Engineer: A tryptophan in a loop near the target's C terminus marks this site. The target is a bacterial HipA N-terminal subdomain 1 domain-containing protein, and the binder is a nanobody, numbered sequentially along its chain.

Target: MTDDSFTPRSAHVCVNHQKAGILTELKRGYHYQFLYLPDYEGSSISLTMPVRSEPYIYDRFPPFFDGLLPEGNHLEALLRQAKLDRDDYFGQLIAVGKDMVGAVSVEGISSWTDV

Starting binder: QVQLQESGGGLVQPGGSLRLSCAASGFSLSSFIMSWVRQAPGEGREWVSAIVWTLDRTYYADSVKGRFTIARDNVKNTLYLLMDSLKSDDTAVYYCARLLFAAADLDYVDIWGQGTQVTVSS

Folding the sequences together gives this model.
């Protein structure tokens, strides 16, 4: 399979249990988009990512979400238990997303290739 | 004011070709995932094709794969759908759409164009 066959992965990102935006991984480990939902009027996910209509675009896994991932022994346990690659940051985020401390949570959603 | 305006539709014989255009204003196509969606008479809207910003990645519904090509011109801020080997089943209103993410779920279309009619007469 070529890189063109990779299925994009997306997740709802919620603030205080309200859907705020969508994080999309366009290619495994590369090219991420975070886009607030059109009528979202709640708090931003981060002080560095204020609510706006244009997407936030990253070449690599976004720093805000990277800061939510487990580290150390918790990371090692997650990788073994969930059978995740160490460099699969999106997968790690989904695996811990609904159990995060704080206002932000993440829930995976189907991509367009799952139609 | 954010707008999408399609053009290039028309009447064509089976086996013919058309090029649809979608001019975007108020935003840059290069920053968003863009799509073509069609609606045949008496039916719901059907996703046709998508192009993902920055990566030159294109996606097609199985019904059009190999016959249709999605493309964009970032200088003209215009999205295209090149349609070859047209069939009567391709008769529909074709819409340009801006997506929140790469999904065929049309609940996640952010902005719709007005549509352009394509009619393939048998």
């Amino acid at each position: 399979m070529t890189d063109d066959s990779f299925t994009p992965r997306s997740a709802h990102v919620c603030v205080n249990h309200q859907k705020a935006g969508i994080l999309t991984e366009l290619k495994r480990g590369y090219h991420y988009q975070f886009l607030y939902l059109p009528d979202y009027e709640g708090s931003s996910i981060s002080l560095t990512m204020p609510v706006r209509s244009e997407p936030y675009i990253y070449d690599r896994f976004p720093p805000f979400f990277d800061g939510l991932l487990p580290e150390g022994n918790h990371l090692e346990a997650l990788l073994r238990q969930a059978k995740l690659d160490r460099d699969d940051y999106f997968g790690q985020l989904i695996a811990v997303g609904k159990d995060m401390v704080g206002a932000v949570s993440v829930e995976g959603i189907s991509s367009w290739t799952d139609v | 004011q954010v707008q999408l305006q399609e053009s290039g539709g028309g009447l064509v014989q089976p086996g013919g070709s058309l090029r649809l255009s979608c001019a975007a204003s108020g935003f840059s196509l290069s920053s968003f995932i863009m799509s073509w969606v069609r609606q045949a008479p008496g039916e719901g809207r059907e996703w046709v094709s998508a192009i993902v910003w920055t990566l030159d990645r294109t996606y097609y519904a199985d019904s059009v794969k190999g016959r249709f090509t999605i493309a964009r011109d970032n200088v003209k801020n215009t999205l295209y759908l090149l349609m070859d080997s047209l069939k009567s089943d391709d008769t529909a209103v074709y819409y340009c759409a801006r997506l929140l993410f790469a999904a065929a779920d049309l609940d996640y279309v952010d902005i719709w164009g007005q549509g352009t009619q394509v009619t393939v007469s048998s």

Analyst: That tryptophan, target W112, meets binder W47, Y59 and A102. These structures and binding effects, however plausible, are computed rather than measured.

Engineer: Call the best design so far the parent. Does the mutant with L55→W and Y59→W gain or lose affinity?

Analyst: It gains predicted affinity and becomes the parent. In CDR2, W55 keeps target H31 and adds K27, while binder W59 keeps target W112 and adds P8. The larger rings probably cover more surface, though neither substitution can be credited alone.

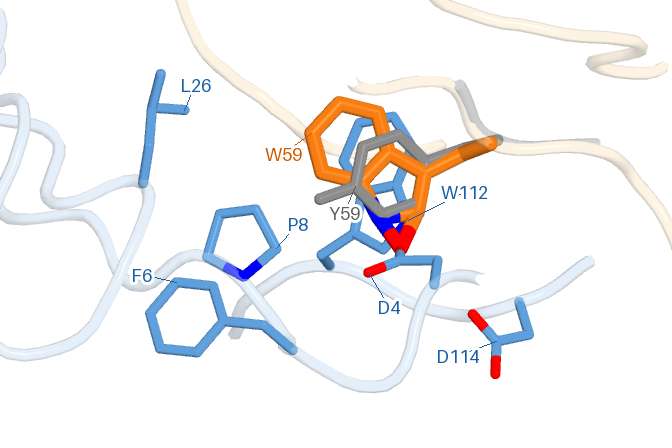
Y59→W near target P8 and W112, with the old side chain gray, the new one orange and target residues blue. Throughout, dashed lines are the polar contacts of just the one model drawn; the description keeps to bonds found in a majority of the models.

Engineer: Do V52→L and W53→P compromise binding relative to the parent?

Analyst: Yes, they are predicted to. In CDR2, position 52 still meets target L26, but proline at 53 loses target Y32 and Q33, and the pose shifts. Proline's small ring and constrained backbone may contribute, as may the leucine.

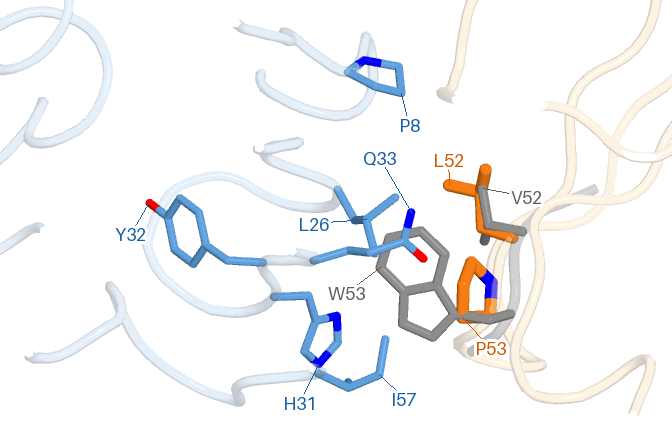
V52→L and W53→P near target L26, Y32, Q33 and I57.

Engineer: If the binder carried W53→H and A103→V, would binding get stronger?

Analyst: No, modelled binding stays about the same, so the parent stands. Histidine gives up target L26 and Y32 but keeps I57 and hydrogen-bonds to Q33. In CDR3, valine rests against target W112, which alanine only grazes. Gains and losses may cancel.

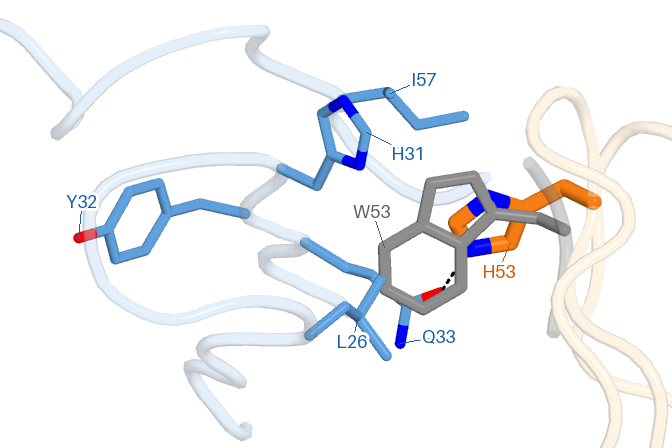
W53→H near target L26, Q33 and I57.

Engineer: Is F32→M with D110→A harmful or helpful?

Analyst: Very harmful, by prediction. In the parent, CDR1's F32 lies against target L35 and P55, while CDR3's D110 skims target P38. The mutant cannot be placed reliably, so there are no new contacts to compare.

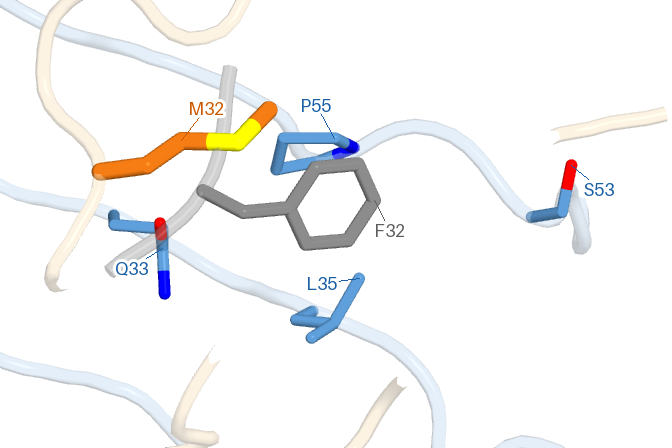
F32→M near target L35 and P55.

Engineer: Tell me whether the F101→M mutant gains or loses affinity.

Analyst: It gains a great deal of predicted affinity and becomes the parent. This CDR3 methionine keeps the ring's contacts with target S10, I22 and I109 and also reaches S111. A flexible hydrophobic chain may fit this patch better than a rigid ring.

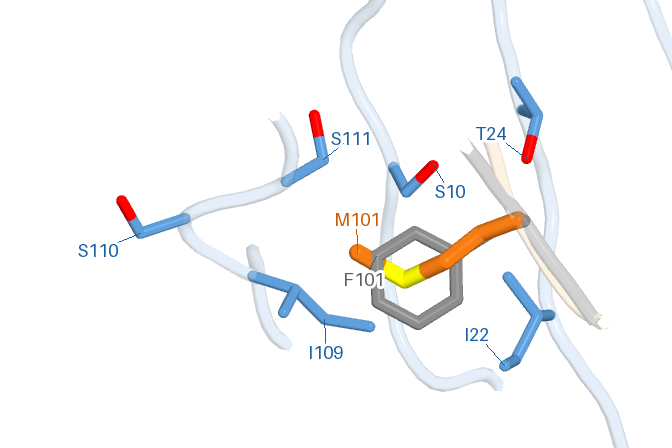
F101→M near target S10, I22, I109 and S111.

Engineer: Does L100→I compromise binding?

Analyst: Yes, severely, in the prediction. In CDR3, isoleucine keeps leucine's contact with target I22 and even adds L35, so these contacts don't explain the drop. Branching next to the backbone may suit the loop poorly.

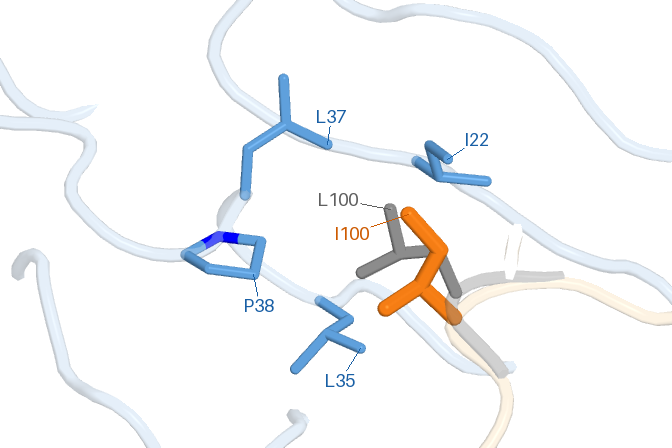
L100→I near target I22 and L35.

Engineer: With S31→N and Y108→V, would binding get stronger?

Analyst: No, it is expected to weaken. In CDR1, asparagine preserves serine's contacts with target Q33, P55 and I57. In CDR3, valine loses tyrosine's hydrogen bond to target H12 and its packing against I22 and I109, which seems the likelier cause.

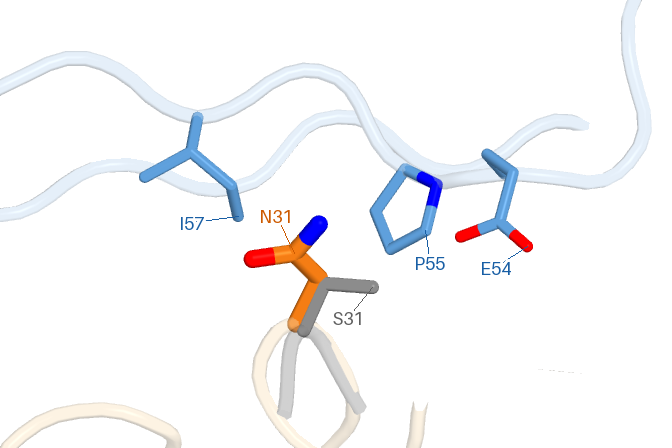
S31→N near target P55 and I57.

Engineer: Is Y108→F harmful or helpful?

Analyst: Neither, as modelled, and the parent keeps tyrosine. Phenylalanine drops the hydrogen bond to target H12 but still covers I22 and I109, suggesting that the ring matters more than the hydroxyl.

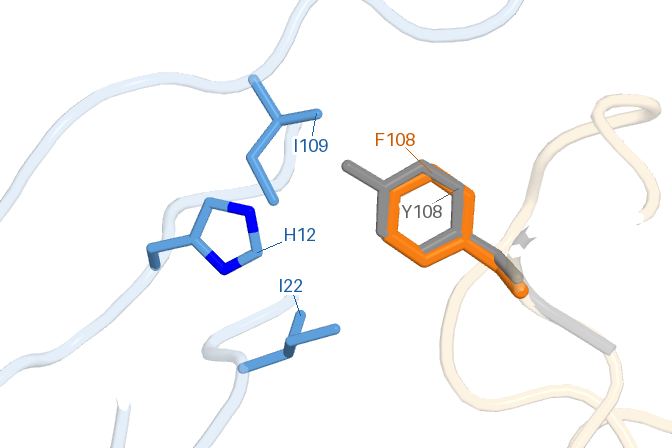
Y108→F near target H12, I22 and I109.

Engineer: Does the Y108→W mutant gain or lose affinity?

Analyst: Neither; predicted affinity is about level, so it isn't adopted. Tryptophan retains target I22 and I109 and leans on H12 in place of the hydrogen bond. There seems to be room for a larger aromatic.

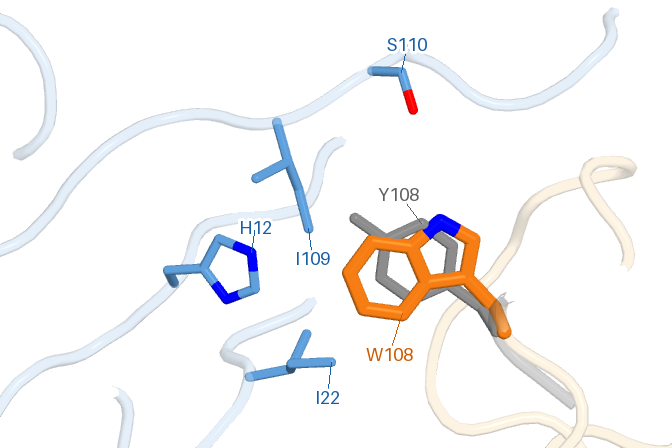
Y108→W near target H12, I22 and I109.

Engineer: Does V52→L alone compromise binding?

Analyst: Yes, computed binding falls sharply. Both side chains touch target L26, so the contacts offer no clear reason. Perhaps the longer leucine fits awkwardly, which also cautions against blaming only proline in the earlier pair.

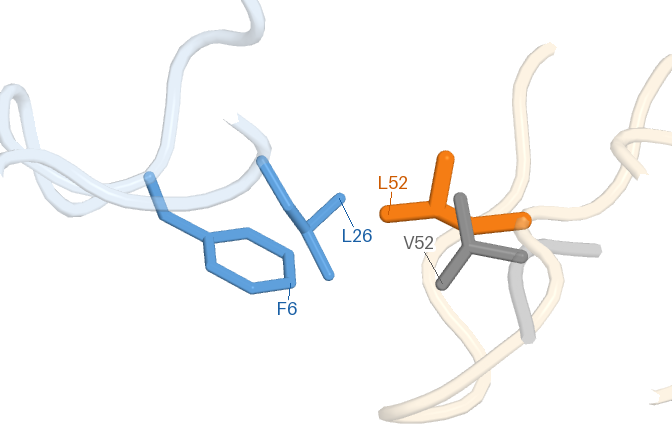
V52→L near target F6 and L26.

Engineer: If the binder carried A103→S and D110→Y, would binding strengthen?

Analyst: No, it is predicted to stay about the same, and neither is kept. Both CDR3 positions behave as before: 103 brushes target W112, and 110 sits against target P38. That contact apparently doesn't require a negative charge.

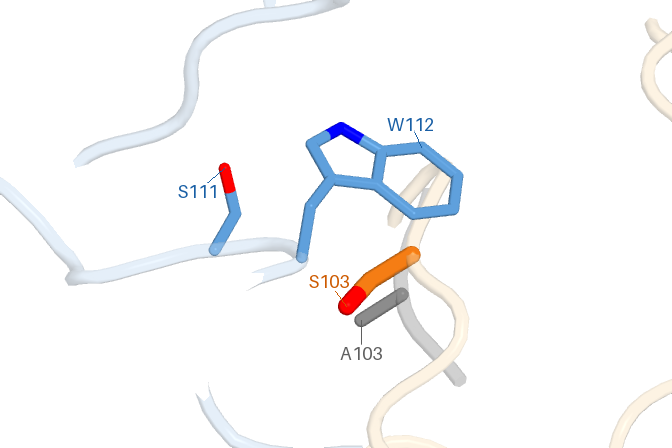
A103→S near target S111 and W112.

Engineer: Is F32→V with A104→Y harmful or helpful?

Analyst: Very harmful, the prediction suggests, with no dependable placement of the binder. The parent's F32 covers target L35 and P55, while CDR3's A104 lightly meets target W112, T113 and V115. Both mutants lacking F32 fare badly, hinting that its ring matters, but each carries a second substitution.

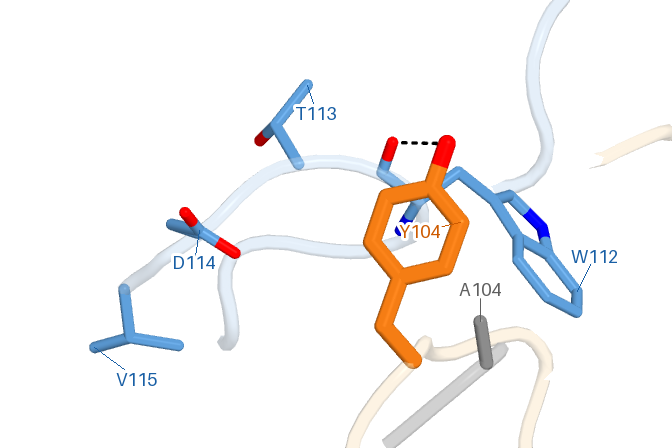
A104→Y near target W112, T113 and V115.

Engineer: Tell me whether the R57→V mutant gains or loses affinity.

Analyst: Neither, as computed, so arginine stays. Either side chain at this CDR2 position rests on target F6, which suggests the positive charge is dispensable.

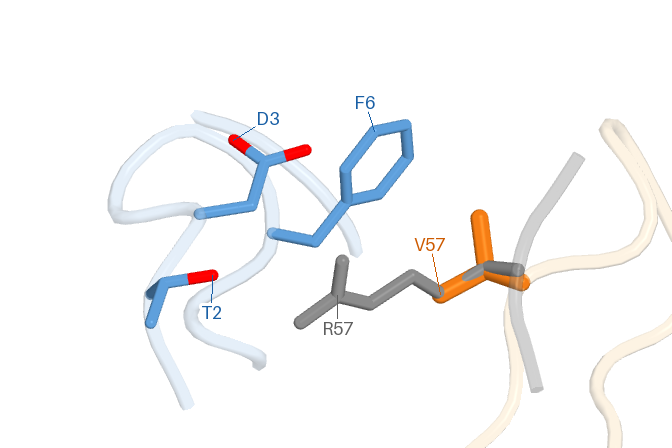
R57→V near target F6.

Engineer: Do S31→R and W55→E compromise binding?

Analyst: No, they are a predicted improvement, and this mutant becomes the parent. Arginine keeps the backbone hydrogen bond to target Q33 and the contact with I57, adding a salt bridge to E54 and a hydrogen bond to P55's backbone. These may outweigh its nearness to the positive target R52. Binder position 55 now has no lasting contact as either tryptophan or glutamate, so arginine is the likelier contributor, though it isn't tested alone.

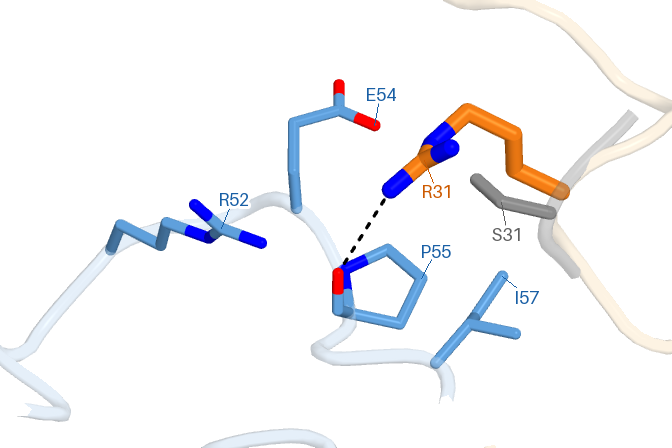
S31→R near target R52, E54, P55 and I57.

Engineer: With A103→M and A104→S, would binding get stronger?

Analyst: No, modelled binding weakens. Where the alanines only skim the surface, methionine presses on target S110 and S111, and serine on W112. Meanwhile binder L100 loses target L35, so the added bulk may nudge CDR3 out of place.

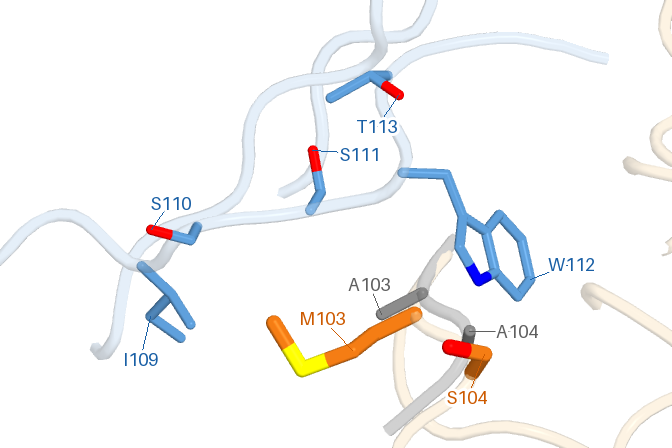
A103→M and A104→S near target S110, S111 and W112.

Engineer: Is W53→Y with A102→G harmful or helpful?

Analyst: Very harmful, by prediction. Binder W53 spans target T24, L26, H31, Y32, Q33 and I57, whereas tyrosine holds only L26 and I57. In CDR3, glycine loosens alanine's hold on target P8 and W112 and may make the loop floppier. Either loss could be responsible.

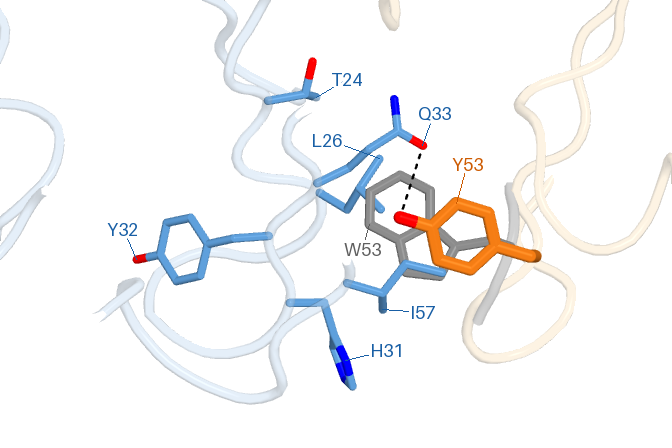
W53→Y near target T24, L26, H31, Y32, Q33 and I57.

Engineer: Which design is best overall?

Analyst: The one carrying S31→R, L55→E by way of tryptophan, Y59→W and F101→M. It is predicted to bind far better than the starting design, with a confidently modelled interface.

Final binder: QVQLQESGGGLVQPGGSLRLSCAASGFSLSRFIMSWVRQAPGEGREWVSAIVWTEDRTWYADSVKGRFTIARDNVKNTLYLLMDSLKSDDTAVYYCARLLMAAADLDYVDIWGQGTQVTVSS

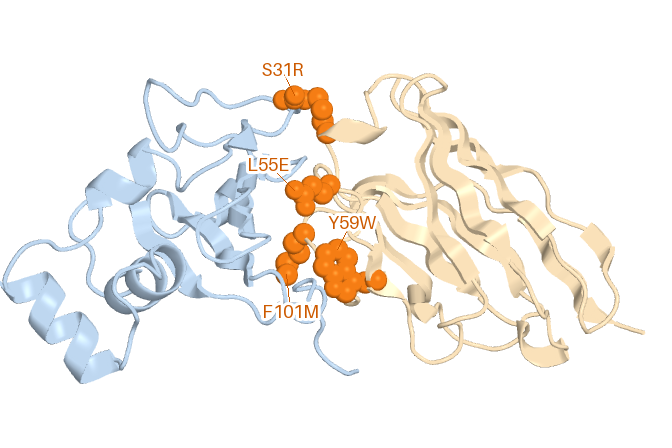
The final complex, with the target pale blue, the binder pale orange and side chains that differ from the start as orange spheres.

Engineer: What does this target want from a binder?

Analyst: The predictions favor closely fitted hydrophobic side chains. The clearest gain is flexible M101 against target I22 and I109, with an aromatic at binder 108 sharing that patch. They also favor keeping binder F32 on target L35 and P55, binder W53 across target L26 and I57, and binder W59 and A102 on target P8 and W112, with binder R31 pairing with target E54. Support for those five comes from paired substitutions.

Binder positions 57 and 110 look more forgiving. The predictions argue against leucine for V52 and isoleucine for L100, conservative as both seem, and more tentatively against removing the rings at 32 or 108 or enlarging 103 and 104 together.